Interviewer: What is the starting design, and how does it sit on its target, a DUF4160 domain-containing protein from Selenomonadaceae?

The target sequence: MPNALIQYMGYLIYFWGGDGSEPVHVHVSKSKQKNATKFWVTSEGIELANDTGSVDKKDMKAILAYLRANRESIIMSWVEFFGKAELKR

The starting nanobody: EVQLLESGGGEVQPGGSLRLSCAASGFTFSEYYMSWYRQAPGKQREWVSTIKPGGGTYYAESVKGRFTISRDNAKNTLYLQMSSLRAEDTAVYYCATFKEEDGSVLFRPNYYWGQGTLVTVKP

Modelled complex:
Amino acid sequence: MPNALIQYMGYLIYFWGGDGSEPVHVHVSKSKQKNATKFWVTSEGIELANDTGSVDKKDMKAILAYLRANRESIIMSWVEFFGKAELKR
Amino acid sequence: EVQLLESGGGEVQPGGSLRLSCAASGFTFSEYYMSWYRQAPGKQREWVSTIKPGGGTYYAESVKGRFTISRDNAKNTLYLQMSSLRAEDTAVYYCATFKEEDGSVLFRPNYYWGQGTLVTVKP
Repeated sequence: MPNALIQYMGYLIYFWGGDGSEPVHVHVSKSKQKNATKFWVTSEGIELANDTGSVDKKDMKAILAYLRANRESIIMSWVEFFGKAELKR
Repeated sequence: EVQLLESGGGEVQPGGSLRLSCAASGFTFSEYYMSWYRQAPGKQREWVSTIKPGGGTYYAESVKGRFTISRDNAKNTLYLQMSSLRAEDTAVYYCATFKEEDGSVLFRPNYYWGQGTLVTVKP
């Protein structure tokens, strides 16, 4: 099996180990940082939660499309790690 | 370089038991989270269970109370003890691994390795 891709367009997509009590979300930035742009994984899609500028404006459309395409896999990674998941409405 | 090899699948009657194994190499096994996934024909892959480096375990609701995940760090081997098997447990079972790095988990869209082991629950 091929290895999973870790980066997309030079961006890391990740969640913090301390975030398990929150609804499912990811942070996106070129290097891990505490103030990265955050996206909620909602029951129907992907919603920008907080834009800190860690995703270049020119890349935002592609990042959203990528997150939407991988929505189920993101939820699965969260459940794999935390053992449960709640989606923001 | 990383290798995960599942084994122990087979045919079993409803209510029966099987133990799956996943032999691991190419990484420091004891530092990694290990998971089982399964995929039934025509269905999406689903998460079954995870065991943490420290031994904490989580299960999908559909298997809780029937399946037990465990690991032997001395043998670099992950196990899934399945009991009270039902027809809906028929699937190819895969093991996977990941590590928390710097307090975070990187998303990886294709994160399991190996060819899997088939479990068939027959009437």

Designer: Every structure and binding effect here is computed, not measured. With each chain numbered sequentially, the binder's CDR3 runs along a target strand, where binder Gly103, Val105 and Phe107 form backbone hydrogen bonds with target Gly17, Phe15 and Ile13. On a target helix, Glu80 takes hydrogen bonds from binder Ser35, Tyr37 and Thr50, while neighbouring Phe81 lies against binder Tyr33, Phe98, Glu100 and Val105.

Interviewer: Does N110F favour or disfavour binding?

Designer: It strongly disfavours predicted binding. Binder Asn110 in CDR3 only grazes target Pro2, yet phenylalanine leaves no reliable pose. That faint contact doesn't explain the loss.

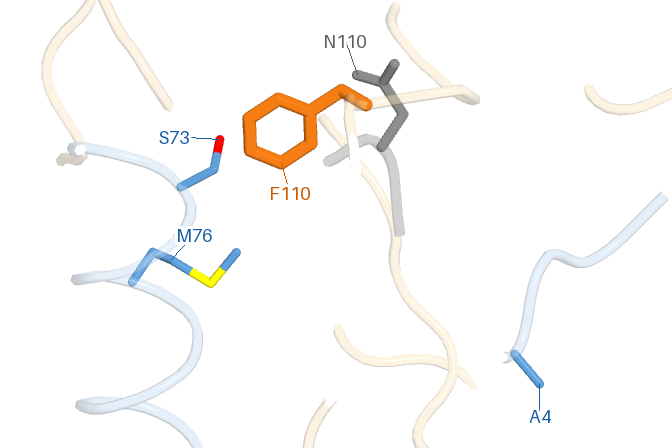
N110F near target Ala4, Ser73 and Met76, with the old side chain gray, the new one orange and target residues blue. Here and below, any dashes link polar atoms that lie close in one sampled model; the text counts only contacts that most of the models share.

Interviewer: For S104I/P109R, which way does binding move?

Designer: Sharply downward, as modelled. In CDR3, Ile104 lacks serine's hydrogen bond to target Lys32 but adds packing on Tyr14, and Arg109 reaches target Asn3. Binder Asp102 gains a backbone bond to target Lys32, while binder Ser35 loses target Glu80 and binder Tyr37 loses target Met76. Those helix losses may matter, but neither edit can be blamed alone.

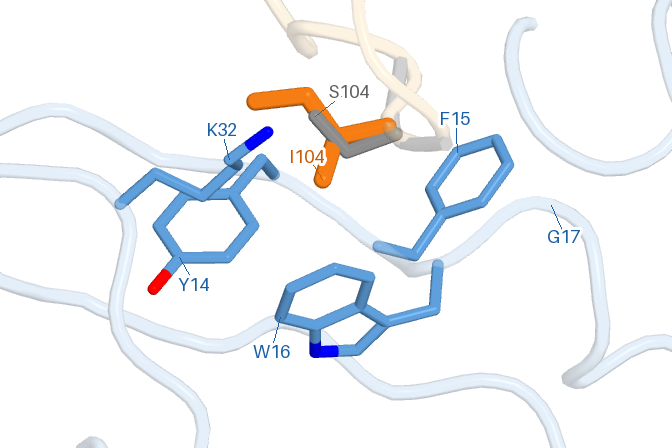
S104I beside target Tyr14, Trp16 and Lys32.

Interviewer: Does F98N undermine what the incumbent does well?

Designer: Yes, predicted binding suffers badly. Binder Phe98 rests against target Glu80 and Phe81, and with asparagine the complex becomes uncertain. A small polar amide probably cannot replace that ring's packing.

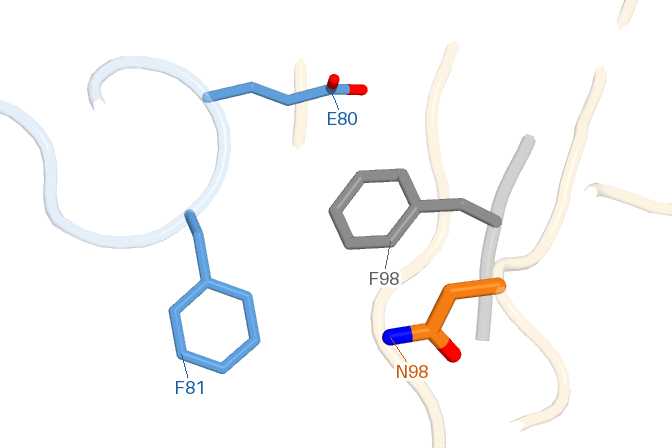
F98N beside target Glu80 and Phe81.

Interviewer: How would Y58D change engagement with the target?

Designer: It is expected to weaken it greatly. Tyr58 in CDR2 covers target Phe82 and Gly83, and the aspartate design finds no dependable placement. A negative charge near target Glu80 may be unwelcome.

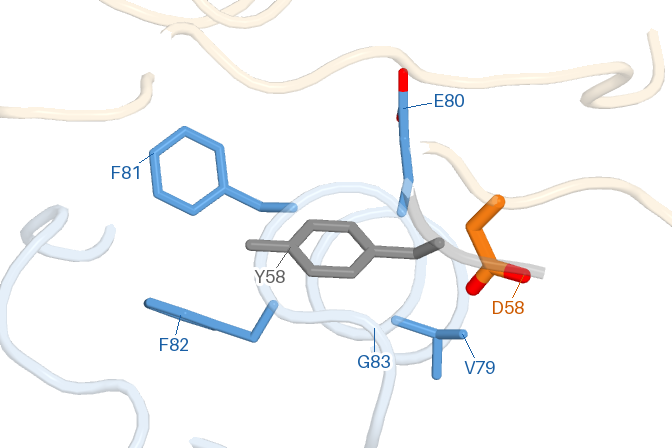
Y58D beside target Glu80, Phe82 and Gly83.

Interviewer: Is P109A/N110F favourable or unfavourable for binding?

Designer: Very unfavourable, by prediction. Binder Pro109 only brushes target Leu5, Tyr66 and Asn70, and the edited loop yields no convincing complex. Proline may help shape CDR3, but N110F does comparable harm alone.

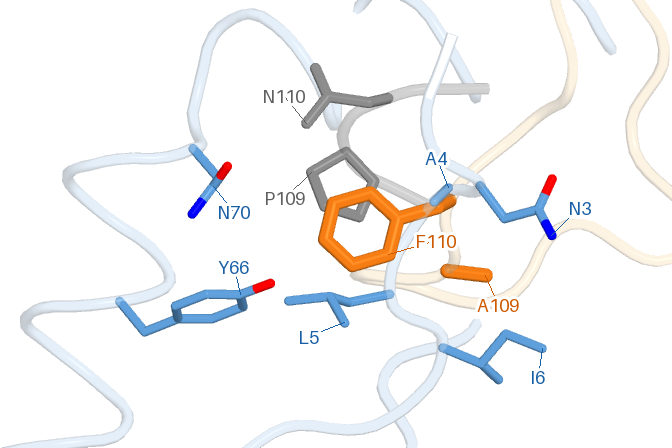
P109A/N110F laid onto the earlier pose, near target Leu5, Tyr66 and Asn70.

Interviewer: In which direction does F107I take binding?

Designer: Downward: predicted binding deteriorates. Binder Ile107 keeps the backbone bond to target Ile13 and adds one to Ile6, but its packing moves from target Asn70 and Ser73 to Phe15 and Val26. The larger, flat ring seems better at bridging strand and helix.

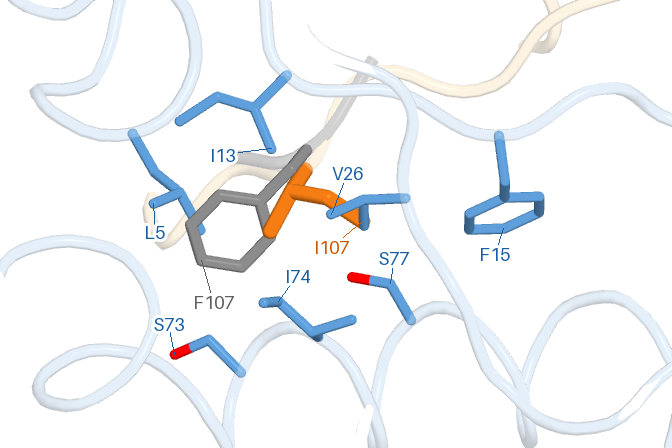
F107I among target Ile13, Phe15, Val26 and Ile74.

Interviewer: Does G103L undermine the incumbent's strengths?

Designer: Yes, severely, in the prediction. Binder Gly103 pairs its backbone with target Gly17, and leucine leaves the pose unresolved. The loop may need glycine's small size or its freedom to adopt unusual backbone angles.

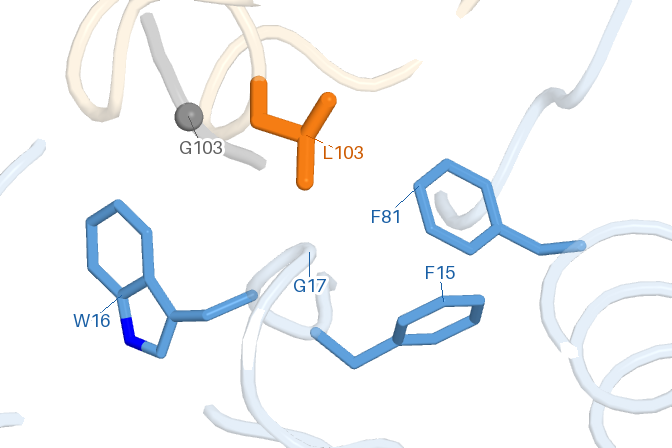
G103L beside target Phe15, Trp16 and Gly17.

Interviewer: What would Y58N/L106V do to engagement?

Designer: It strengthens predicted engagement, and this design replaces the start as the incumbent. Binder Asn58 keeps target Gly83 but releases Phe82. Binder Val106 meets target Leu5, where leucine lay against Leu12, Tyr14 and Lys32. Meanwhile binder Val2, Phe27 and Tyr32 gain contact with target Pro2. That new patch may explain the gain, though this design cannot divide the credit between its edits.

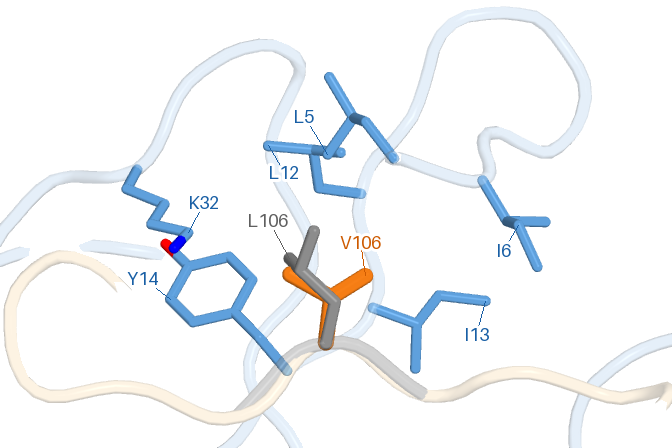
L106V among target Leu5, Leu12, Tyr14 and Lys32.

Interviewer: Does S35K/G103L favour or disfavour binding?

Designer: It heavily disfavours modelled binding, and no trustworthy pose emerges. Ser35 in CDR1 hydrogen-bonds to target Glu80, and lysine may be too long there despite its complementary charge. However, G103L is damaging alone, so lysine's share is unknown.

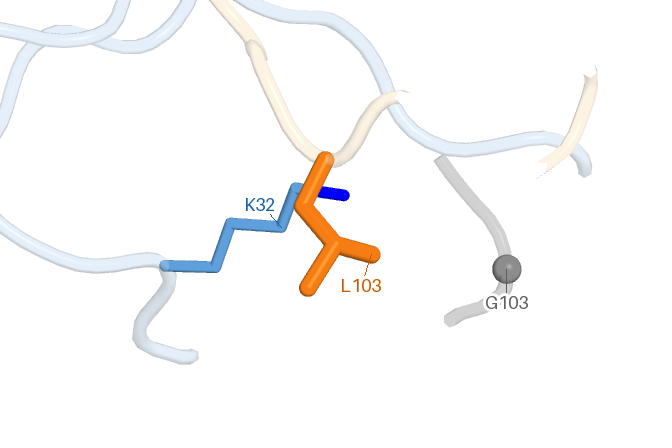
G103L laid onto the earlier pose, with target Lys32.

Interviewer: For Y33R/F98P, what is the direction of any change?

Designer: Steeply downward for predicted binding. Binder Arg33 still meets target Phe81, but binder Pro98 gives up phenylalanine's contacts with target Asn3, Glu80 and Phe81. The pose shifts: binder Lys52 and Asn58 bond to the target helix's backbone, while binder Val2 and Phe27 leave target Pro2. Losing the Phe98 ring plausibly contributes, as F98N suggests.

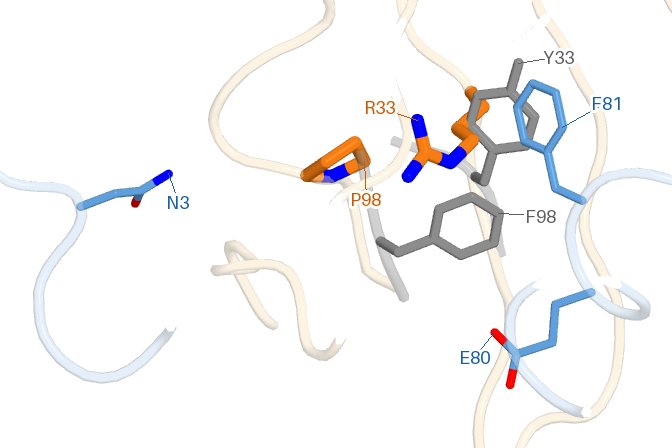
Y33R/F98P beside target Asn3, Glu80 and Phe81.

Interviewer: Does F27S/Y33Q undermine what the incumbent achieves?

Designer: Yes, computed binding falls greatly, with no settled pose. In CDR1, Phe27 lies on target Pro2 and Tyr33 on target Phe81. Smaller polar side chains probably strip packing from both patches, though their effects aren't separated.

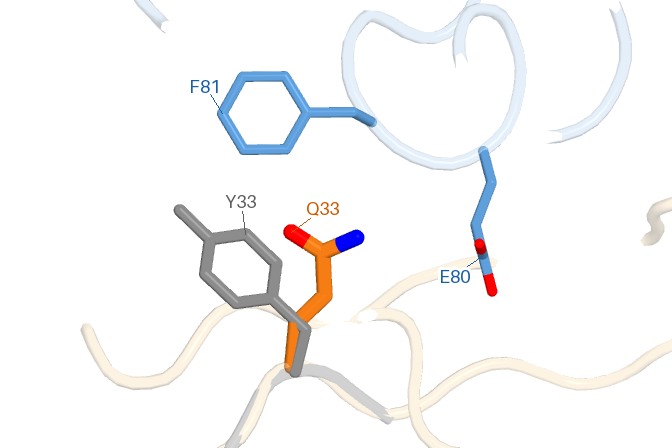
Y33Q laid onto the earlier pose, beside target Glu80 and Phe81.

Interviewer: How would V105S/F107H alter engagement?

Designer: It weakens modelled engagement drastically, leaving the binder's placement in doubt. Binder Val105 nestles against target Phe15 and Phe81, and binder Phe107 against target Ile13, Asn70, Ser73 and Ile74. This largely hydrophobic surface probably offers polar replacements little in return for shedding water.

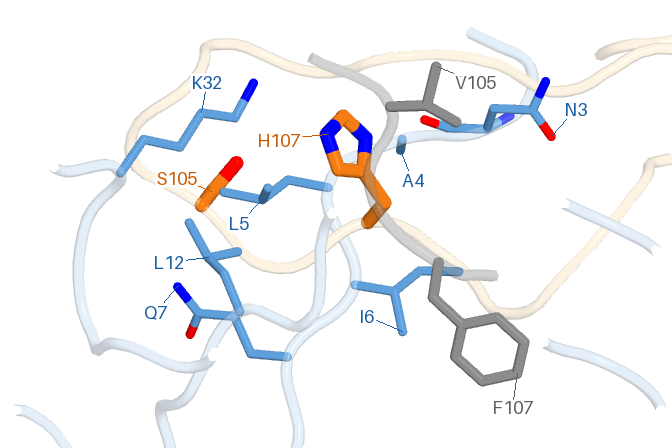
V105S/F107H laid onto the earlier pose, with target Leu5, Ile6, Leu12 and Lys32.

Interviewer: Does T97L work for or against binding?

Designer: Against it, by prediction. At the base of CDR3, Leu97 touches target Pro2 as threonine does, but binder Phe27 and Tyr32 lose that proline. Leucine's branched shape may displace them without adding anything.

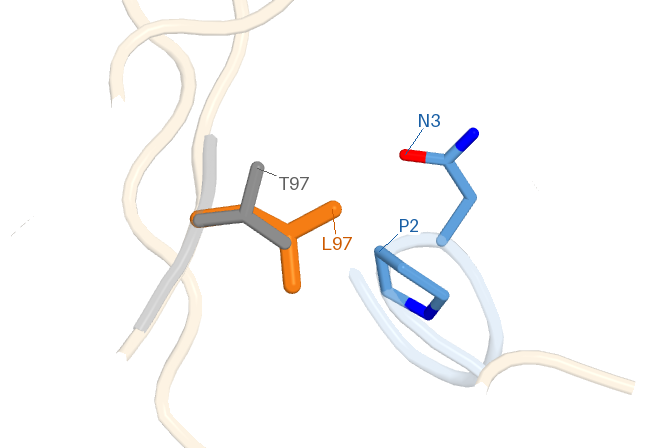
T97L beside target Pro2 and Asn3.

Interviewer: And which way does binding go with T97F?

Designer: Upward: predicted binding improves, and the edit joins the incumbent. Binder Phe97 lies against target Pro2 and adds a backbone hydrogen bond to Asn3. Binder Tyr111 gains a bond to target Ser77, although binder Tyr32 loses the proline. Aromatic faces stack well on proline, and the contrast with leucine suggests that shape matters more than greasiness.

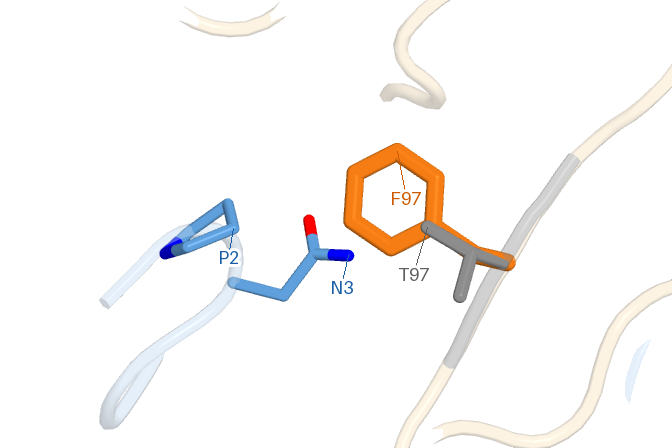
T97F beside target Pro2 and Asn3.

Interviewer: Does T50H undermine this incumbent?

Designer: Yes, by a large predicted margin. His50 in CDR2 keeps the bond to target Glu80's backbone and adds contact with Phe81. But binder Asn58, Arg108 and Pro109 lose their packing on target Gly83, Asn3 and Ile6, respectively. The bulkier side chain may disturb the wider fit.

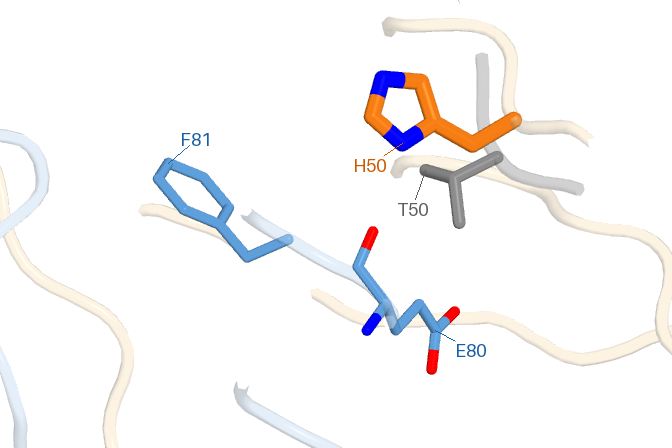
T50H beside target Glu80 and Phe81.

Interviewer: How would D102E/G103S affect engagement?

Designer: It is predicted to weaken it severely, with no credible pose. Binder Asp102 only skims target Trp16 and Lys32, whereas binder Gly103 bonds to target Gly17. Given G103L, I suspect the lost glycine, but the pair doesn't isolate it.

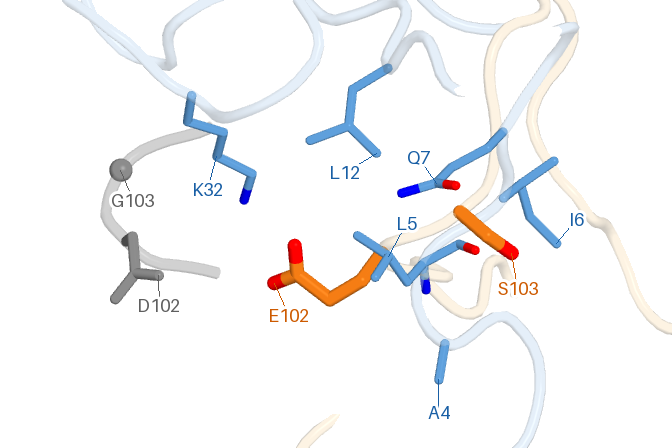
D102E/G103S laid onto the earlier pose, with target Leu5, Ile6, Leu12 and Lys32.

Interviewer: Does F98L/S104V favour or disfavour binding?

Designer: It strongly disfavours computed binding. Binder Leu98 still touches target Glu80 and Phe81, while binder Val104 adds target Tyr14 but cannot make serine's bond to Lys32. Binder Asp102 gains a salt bridge to that lysine, and binder Arg108 loses target Asn3. The missing ring, the missing hydroxyl or both could be responsible.

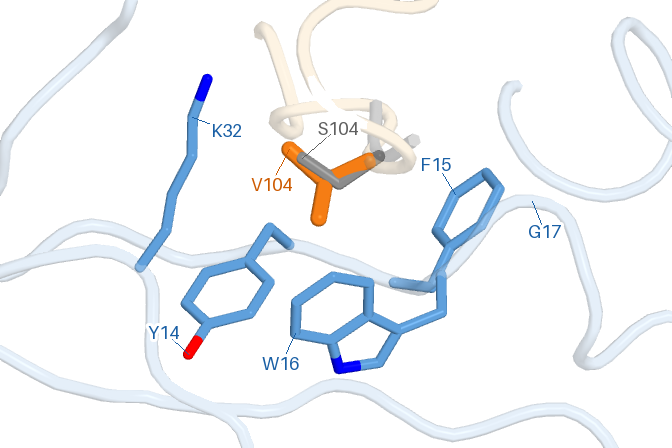
S104V beside target Tyr14, Trp16 and Lys32.

Interviewer: For V106S, which way does binding shift?

Designer: Downward, as modelled. In the incumbent, binder Val106 sits only lightly against the target's strand and Lys32. Serine hydrogen-bonds to that lysine, but binder Glu101 loses its own bond there, and binder Tyr111 loses its bond to target Ser77. The new bond apparently doesn't repay those losses.

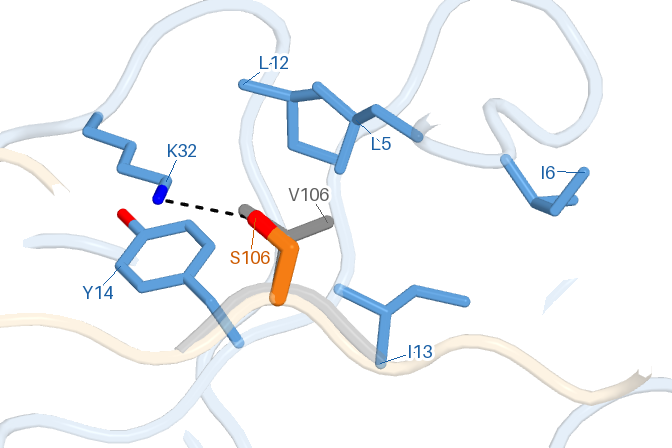
V106S among target Leu12, Tyr14 and Lys32.

Interviewer: Does N58Y undermine what the incumbent does well?

Designer: Yes, it lowers predicted binding. Restored binder Tyr58 spreads across target Glu80 through Gly83 and bonds to the backbone of Glu80 and Phe81. Yet binder Arg108 loses target Asn3, and binder Tyr111 its bond to target Ser77. This reversal isolates asparagine as the better choice in this background, perhaps because tyrosine's local gains cost contacts elsewhere.

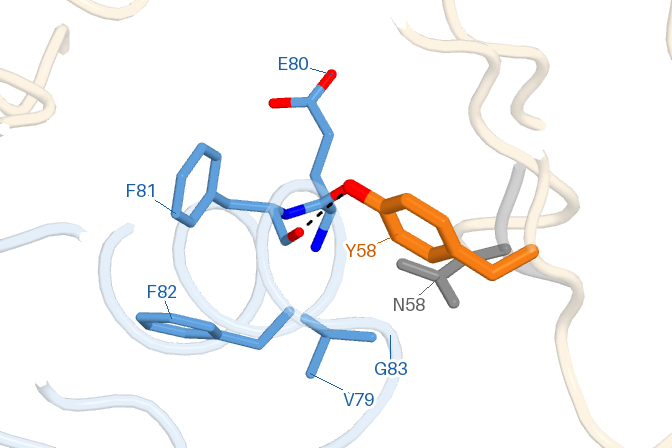
N58Y beside target Glu80, Phe81, Phe82 and Gly83.

Interviewer: Which design is best overall?

Designer: The one carrying Y58N/T97F/L106V, which has a confidently modelled interface and is predicted to bind far better than the start.

Its sequence: EVQLLESGGGEVQPGGSLRLSCAASGFTFSEYYMSWYRQAPGKQREWVSTIKPGGGTNYAESVKGRFTISRDNAKNTLYLQMSSLRAEDTAVYYCAFFKEEDGSVVFRPNYYWGQGTLVTVKP

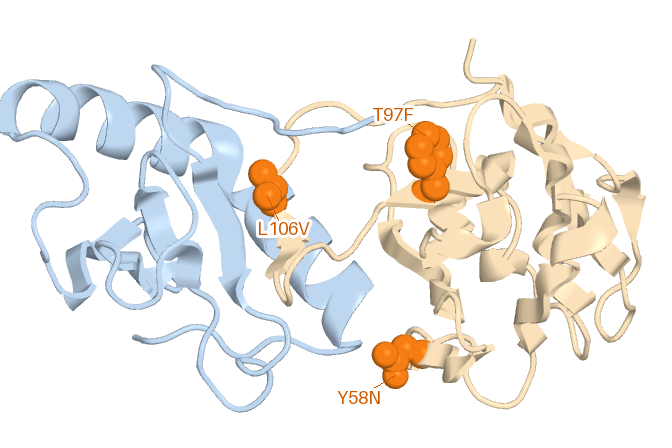
The whole final complex, with the target pale blue, the binder pale orange and the side chains changed by Y58N/T97F/L106V as orange spheres.

Interviewer: What does this target want from a binder?

Designer: The predictions favour a CDR3 paired with the target's strand, keeping Gly103 and the hydrophobic Val105 and Phe107, and probably Ser104 for its bond to target Lys32. At the helix, they favour surrounding target Glu80 with hydrogen bonds from binder Ser35, Tyr37, Thr50 and Tyr111, plus a salt bridge from binder Arg108, while the rings of binder Tyr33 and Phe98 cover target Phe81. They also favour an aromatic ring at binder position 97 against target Pro2, compact, neutral asparagine at binder position 58, and valine over serine at 106.

They argue against replacing the binder's Gly103, stripping its rings at 98 or 107, adding bulk at 50 or 110, or placing a negative charge at 58. An extra local contact tends not to help predicted binding when contacts elsewhere are lost with it.